Engineer: A lone tryptophan marks the site on our target, a PIN domain-containing protein from Candidatus Kaiserbacteria.

The target is: MESSRPEIILDSNVWIALFHEEDSQHDKACKLFDEITEHILVPEYVLIEVASVLKNYKRNAEALAFVRTTLENTVTLLPAGVLAHEAGALFCERNDRLTFIDTALLVLSREYRIITFDKALAKAMASV

The starting minibinder is: NLILIIFILYMELARALEKSGDSESDEEEEKEFFKLVKEARKSPDSSEAIRKMKELIKRVENQ

Here is the predicted structure of the unmutated complex.
Amino acid sequence: MESSRPEIILDSNVWIALFHEEDSQHDKACKLFDEITEHILVPEYVLIEVASVLKNYKRNAEALAFVRTTLENTVTLLPAGVLAHEAGALFCERNDRLTFIDTALLVLSREYRIITFDKALAKAMASV
Amino acid sequence: NLILIIFILYMELARALEKSGDSESDEEEEKEFFKLVKEARKSPDSSEAIRKMKELIKRVENQ
Repeated sequence: MESSRPEIILDSNVWIALFHEEDSQHDKACKLFDEITEHILVPEYVLIEVASVLKNYKRNAEALAFVRTTLENTVTLLPAGVLAHEAGALFCERNDRLTFIDTALLVLSREYRIITFDKALAKAMASV
Repeated sequence: NLILIIFILYMELARALEKSGDSESDEEEEKEFFKLVKEARKSPDSSEAIRKMKELIKRVENQ
């Protein structure tokens, strides 16, 4: 007997859109958040990227809240060393516009459902 | 999804604390919030803890 236990990863741009109300996709992120019933996982790379981007936008309270809430209640999915090896190999092989973090998410998409607002990443995930 | 609700509510609290400008009380409100998070996670019905989290946020916003 299998039970449904879906786990979902949100790309950094989804989190950033949620916290940054001036983002053009803020309303979309809020609607998505209302609809999610899965367990949310935050990979270490996403944690680092979201916190850095929010600080760059001068959203200090949001950056602190994201980090504290994530560390309090969210499973850190993969240590950087394990994922970095596979993501690094793929990043070097692809040599395209995807960032290293996008490439790491592409690797994770083999095991997890990933939601992103980045059309290039979404297209890459659909091709695998 | 309790984790998502907690994330949203703490974000709202953090924004309210930033606008209040009273950094000395921030630590106490954050301690209260995370005490409520622990209660919500232990309970099969988290609705009362969530209600108290929302009341805490309103209290900070009204300062």

Analyst: Every structure and outcome here is computed, and only experiments could confirm them. The starting binder has no reliable placement on the target.

Engineer: What does glutamate 30 to leucine, in the binder's second helix, do?

Analyst: Computed binding goes down, so the start remains the working design. Neither version docks convincingly, and contacts cannot explain the difference.

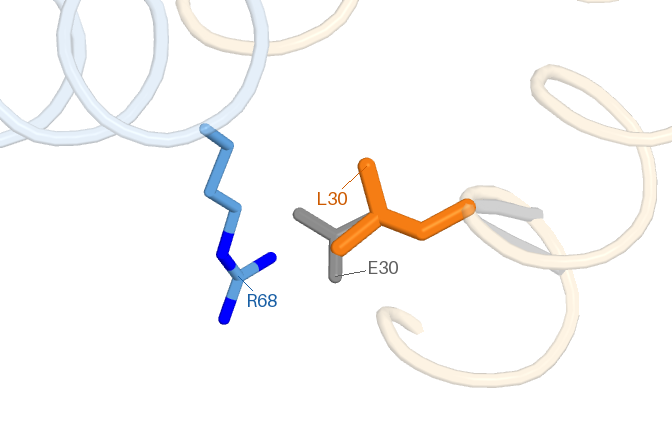
Glutamate 30 to leucine beside target Arg68, with the old side chain gray, the new one orange and target residues blue. These views use one predicted model apiece and draw its polar contacts as dashes; the text follows the consensus of the predictions, so the two can differ.

Engineer: And tyrosine 10 to alanine, in the first helix?

Analyst: The modelled interface improves greatly, and this candidate becomes the working design. The binder now settles into place, with its Ala10 just grazing target Ala65 and Thr69. Tyrosine is probably too bulky for that gap.

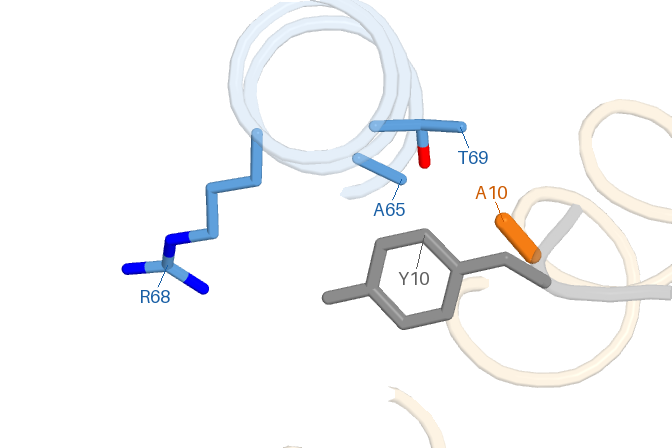
Tyrosine 10 to alanine, with target Ala65, Arg68 and Thr69.

Engineer: What about leucine 4 to arginine, earlier in that helix?

Analyst: Computed binding holds about level, and leucine stays. Leucine lies against target Trp15, Phe33, Ile36 and Ile40, while arginine meets Leu18, Cys30 and Phe33 and forms a salt bridge with Asp34. The charge pair may offset lost hydrophobic contact.

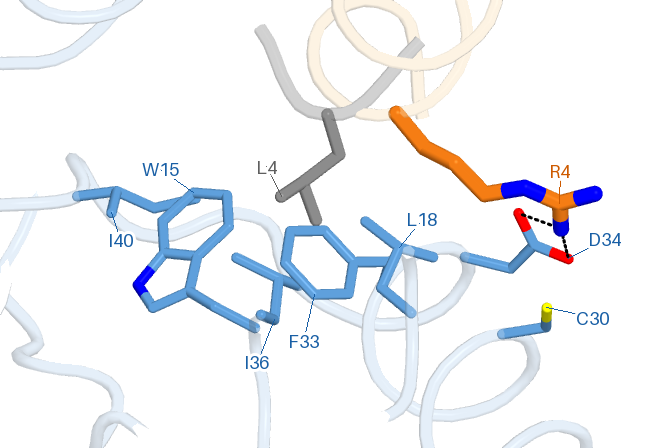
Leucine 4 to arginine, with target Trp15, Phe33 and Asp34.

Engineer: Suppose we combine phenylalanine 7 to leucine, glutamate 18 to threonine and arginine 41 to methionine.

Analyst: The modelled interface deteriorates sharply, and all three are dropped. Beforehand, binder Phe7 nestles among target Trp15, Phe19 and Phe66, binder Glu18 touches target Ala61, and binder Arg41 hydrogen-bonds to the backbone of target Asn73. Afterward there is no dependable placement, and no single edit can be blamed.

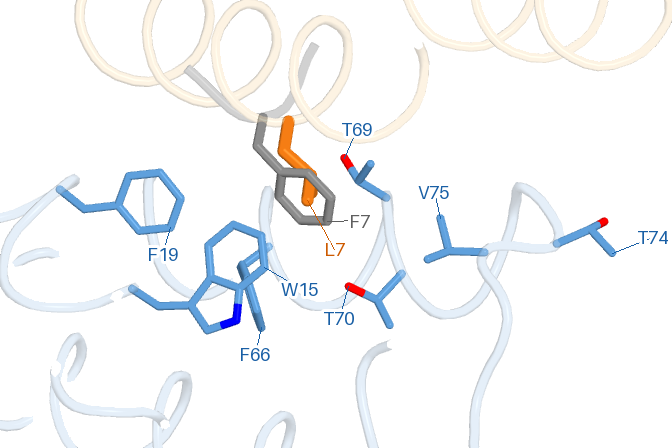
Phenylalanine 7 to leucine, with target Trp15, Phe19 and Phe66.

Engineer: How does phenylalanine 34 to tyrosine fare, in the second helix?

Analyst: Computed binding is essentially unchanged, so phenylalanine remains. Both rings rest on target Arg68, Thr69 and Glu72. The new hydroxyl hydrogen-bonds to Thr69, perhaps only repaying the cost of leaving water.

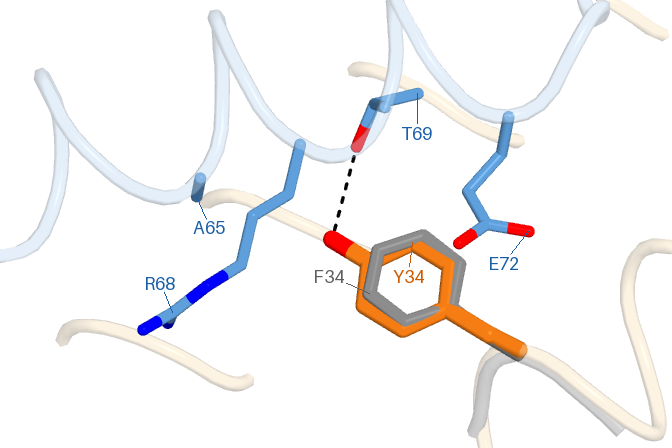
Phenylalanine 34 to tyrosine, with target Arg68, Thr69 and Glu72.

Engineer: And asparagine 1 to isoleucine, at the binder's tip?

Analyst: Computed binding goes down steeply, and asparagine is kept. Its amide hydrogen-bonds to the target backbone at Ile36 and Glu38, whereas isoleucine only brushes Ile36. Binder Leu4 and Ile8 also lose target Trp15 and Leu18, respectively. The polar side chain seems to pin this end down.

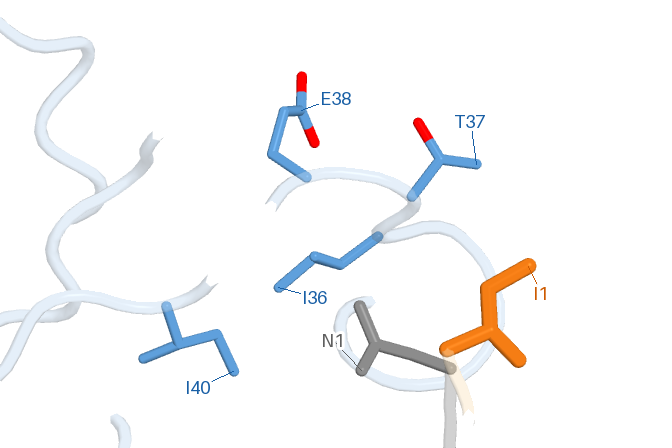
Asparagine 1 to isoleucine, with target Ile36 and Glu38.

Engineer: What comes of alanine 14 to glutamate, in the first helix?

Analyst: The modelled interface improves, and the edit carries forward. Alanine reaches only target Ala61. Glutamate also lies along Leu64 and Ala65 and forms a salt bridge with Arg68, so both length and charge plausibly help. Meanwhile, binder Leu4 trades target Trp15, Ile36 and Ile40 for Leu18.

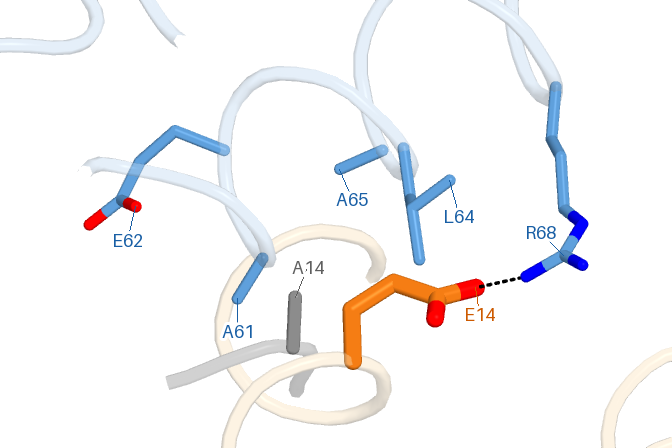
Alanine 14 to glutamate, with target Ala61, Leu64, Ala65 and Arg68.

Engineer: A turn away, what about methionine 11 to valine?

Analyst: Computed binding goes up, and valine joins the working design. Methionine contacts target Glu62, and valine adds Phe19 and Ala65. Its compact, branched shape appears to fit the edge of the aromatic patch better.

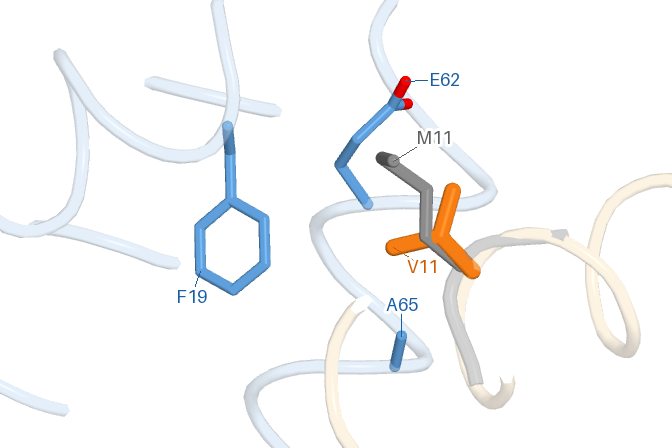
Methionine 11 to valine, with target Phe19, Glu62 and Ala65.

Engineer: How does phenylalanine 34 to tyrosine do in this working design?

Analyst: The modelled interface is about as good as before, so the edit is left out. Tyrosine again keeps the ring's contacts and adds a hydrogen bond to target Thr69, without evident benefit.

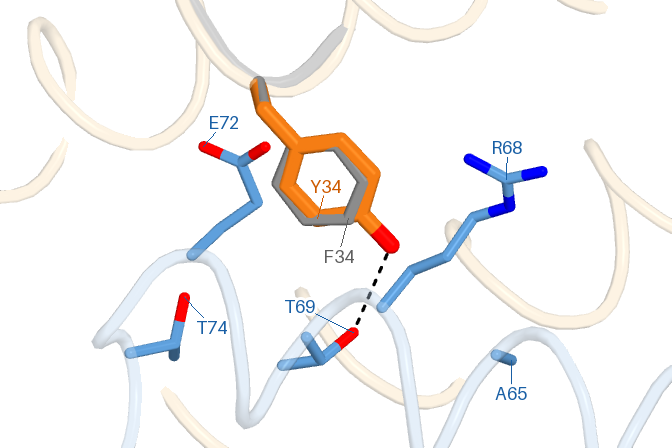
Phenylalanine 34 to tyrosine, with target Arg68, Thr69, Glu72 and Thr74.

Engineer: And phenylalanine 7 to serine, in the first helix?

Analyst: The modelled interface deteriorates severely, and phenylalanine stays. Its ring contacts target Trp15, Phe19, Phe66, Thr69 and Val75, of which serine retains only Phe19. A small polar group presumably leaves this hydrophobic pocket mostly empty.

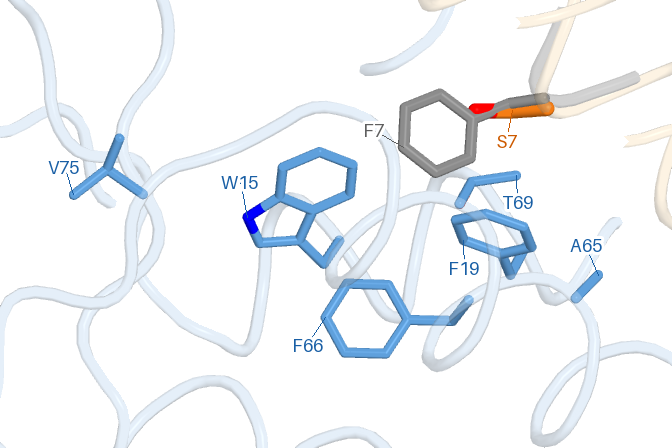
Phenylalanine 7 to serine, with target Trp15, Phe19, Phe66 and Val75.

Engineer: Suppose the second helix takes glutamate 30 to leucine, phenylalanine 34 to tyrosine and arginine 41 to glutamine.

Analyst: Computed binding goes up, and all three are adopted. Binder Leu30 still leans on target Arg68, though glutamate's salt bridge is gone. Binder Tyr34 hydrogen-bonds to both the side chain and backbone of target Thr69. Binder Gln41 keeps arginine's packing and backbone bond at target Thr74 but loses the bond to Asn73. Tyrosine alone makes little difference, so the gain seems to need at least one of the other edits, though we cannot tell which.

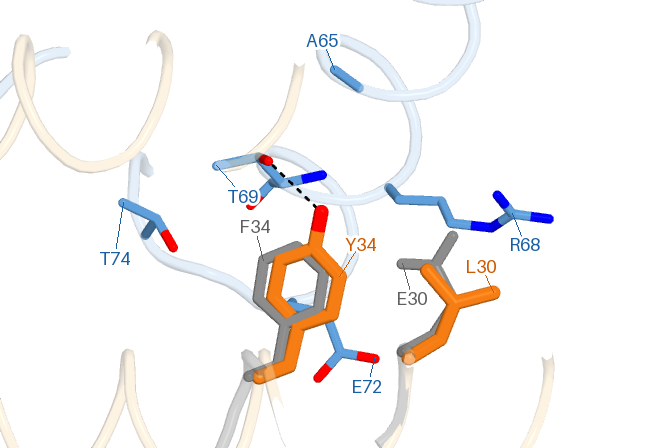
Phenylalanine 34 to tyrosine and glutamate 30 to leucine, with target Arg68, Thr69 and Glu72.

Engineer: What does arginine 15 to lysine do, in the first helix?

Analyst: Computed binding hardly moves, and arginine remains. Either residue touches target Ala61 and pairs with Glu62. Lysine avoids a close approach to the like-charged target Arg59, but that apparently matters little.

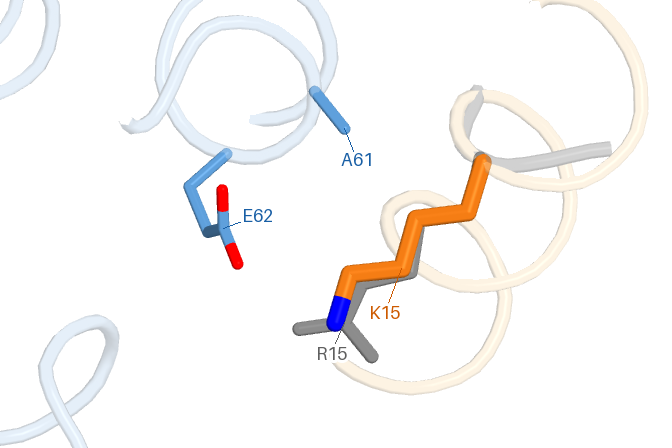
Arginine 15 to lysine, with target Ala61 and Glu62.

Engineer: And leucine 4 to arginine, arginine 15 to lysine and isoleucine 50 to valine together?

Analyst: The modelled interface comes out much the same, so none is kept. Binder Arg4 exchanges target Leu18 for Cys30, retains Phe33 and forms a salt bridge with Asp34. Binder Lys15 preserves the pairing with target Glu62. Position 50, in the binder's third helix, has no lasting target contact either way.

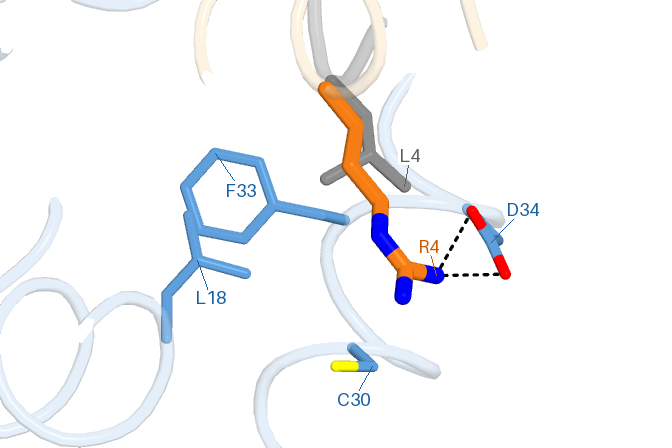
Leucine 4 to arginine, with target Leu18, Cys30, Phe33 and Asp34.

Engineer: What happens with alanine 10 to arginine?

Analyst: Computed binding goes down a long way, so alanine stays. Arginine still touches target Ala65 and gains a salt bridge with Glu72, but the binder shifts. Its Asn1, Val11 and Tyr34 lose their packing against target Asp34, Ala65 and Arg68, respectively. As with the original tyrosine, bulk here probably keeps the helices from seating closely.

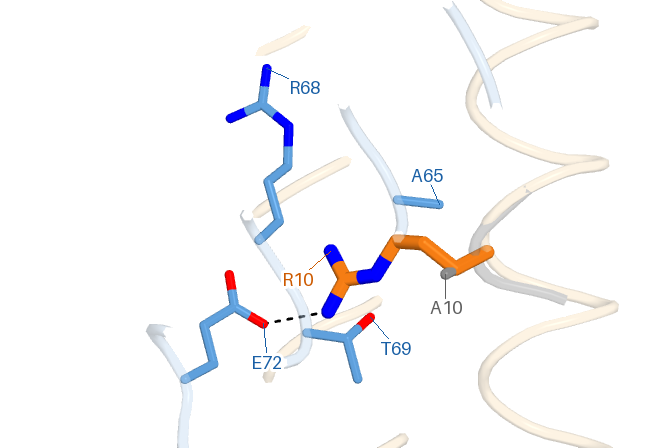
Alanine 10 to arginine, with target Ala65, Arg68 and Glu72.

Engineer: How about lysine 38 to histidine, in the second helix?

Analyst: Computed binding is roughly steady, and lysine is retained. Its salt bridge with target Glu72 gives way to hydrogen bonds with that residue's side chain and backbone, apparently an even trade.

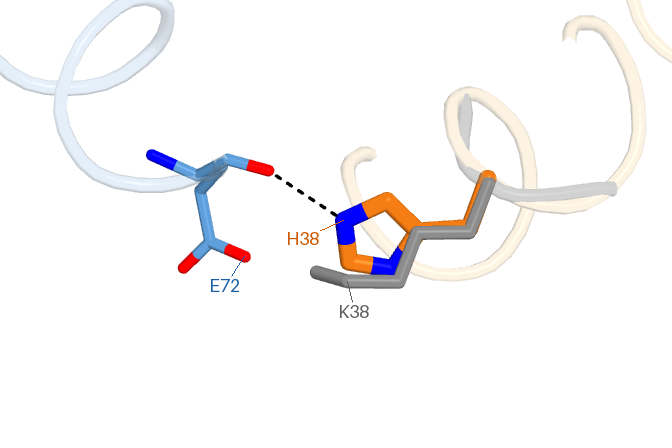
Lysine 38 to histidine, with target Glu72.

Engineer: And tyrosine 34 to lysine?

Analyst: The modelled interface deteriorates, so tyrosine keeps its place. Lysine touches only target Glu72, giving up the packing on Arg68 and Thr69 and the hydrogen bonds to Thr69. Binder Lys38 also loses its salt bridge. A broad ring seems to cover this surface better than a flexible chain.

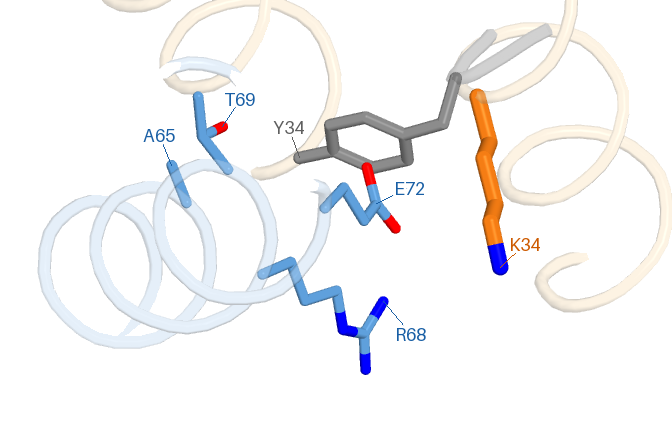
Tyrosine 34 to lysine, with target Arg68, Thr69 and Glu72.

Engineer: What about isoleucine 8 to alanine, in the first helix?

Analyst: There is no real change in computed binding, and the edit is set aside. Neither side chain makes persistent contact with the target in this design.

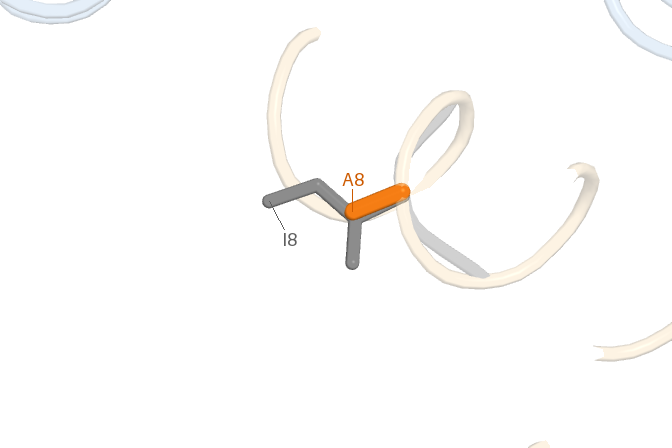
Isoleucine 8 to alanine, with no target residue near enough to draw.

Engineer: And isoleucine 5 to threonine, a turn earlier?

Analyst: The modelled interface holds steady, and isoleucine remains. Neither residue consistently reaches the target, which may be why a polar group is tolerated.

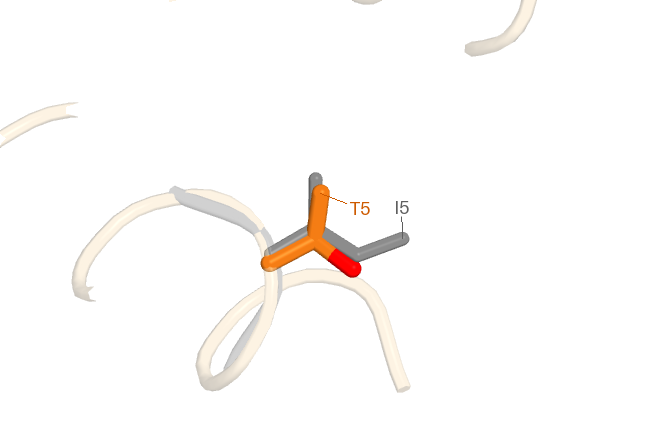
Isoleucine 5 to threonine, with no target residue within drawing range.

Engineer: Suppose we combine glutamate 14 to tyrosine, leucine 30 to tyrosine and valine 37 to threonine.

Analyst: Computed binding stays about where it is, and the working design stands. Binder Tyr14 keeps glutamate's packing and lies against target Arg68, whose salt bridge now comes from binder Glu27. Binder Tyr30 and Thr37 only skim target Arg68 and Thr74, respectively, where leucine and valine pack more fully. Gains and losses may cancel, but the edits cannot be judged separately.

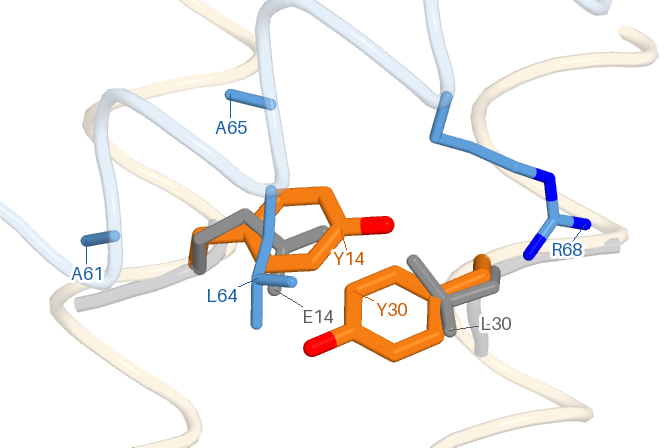
Glutamate 14 to tyrosine and leucine 30 to tyrosine, with target Ala61, Leu64, Ala65 and Arg68.

Engineer: Which candidate is best overall?

Analyst: It is the one carrying Ala10, Val11, Glu14, Leu30, Tyr34 and Gln41. Its modelled interface improves greatly on the start and is predicted with confidence.

Its sequence is: NLILIIFILAVELERALEKSGDSESDEEELKEFYKLVKEAQKSPDSSEAIRKMKELIKRVENQ

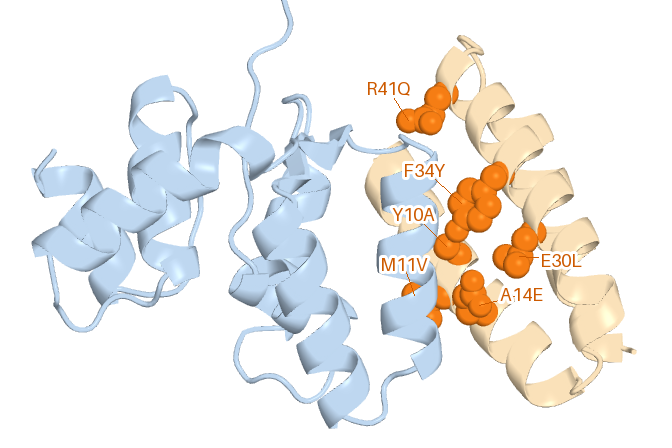
The final complex, with the target pale blue, the binder pale orange and side chains that differ from the start as orange spheres.

Engineer: So what does this target want from a binder?

Analyst: Along the binder's first helix, the predictions favor a large hydrophobic ring at position 7, filling the pocket of target Trp15, Phe19 and Phe66. Beside it they favor a tiny residue at 10 and a compact hydrophobic one at 11. Position 14 does better with enough length to reach target Leu64 and Arg68, as glutamate has, and position 1 with a polar group that bonds to the target backbone.

On the second helix, they favor an aromatic ring at 34 over target Thr69, with binder Leu30, Tyr34 and Gln41 supported only as a set. Binder positions 4, 15 and 38 accept replacements that keep comparable contacts, while 5 and 8 tolerate the smaller residues tried.

The predictions argue against bulk at binder position 10, a small polar residue at 7, a hydrophobic replacement at 1 and lysine in place of the ring at 34. An added salt bridge or hydrogen bond does not reliably raise computed binding, least of all when it disturbs the close fit of the helices.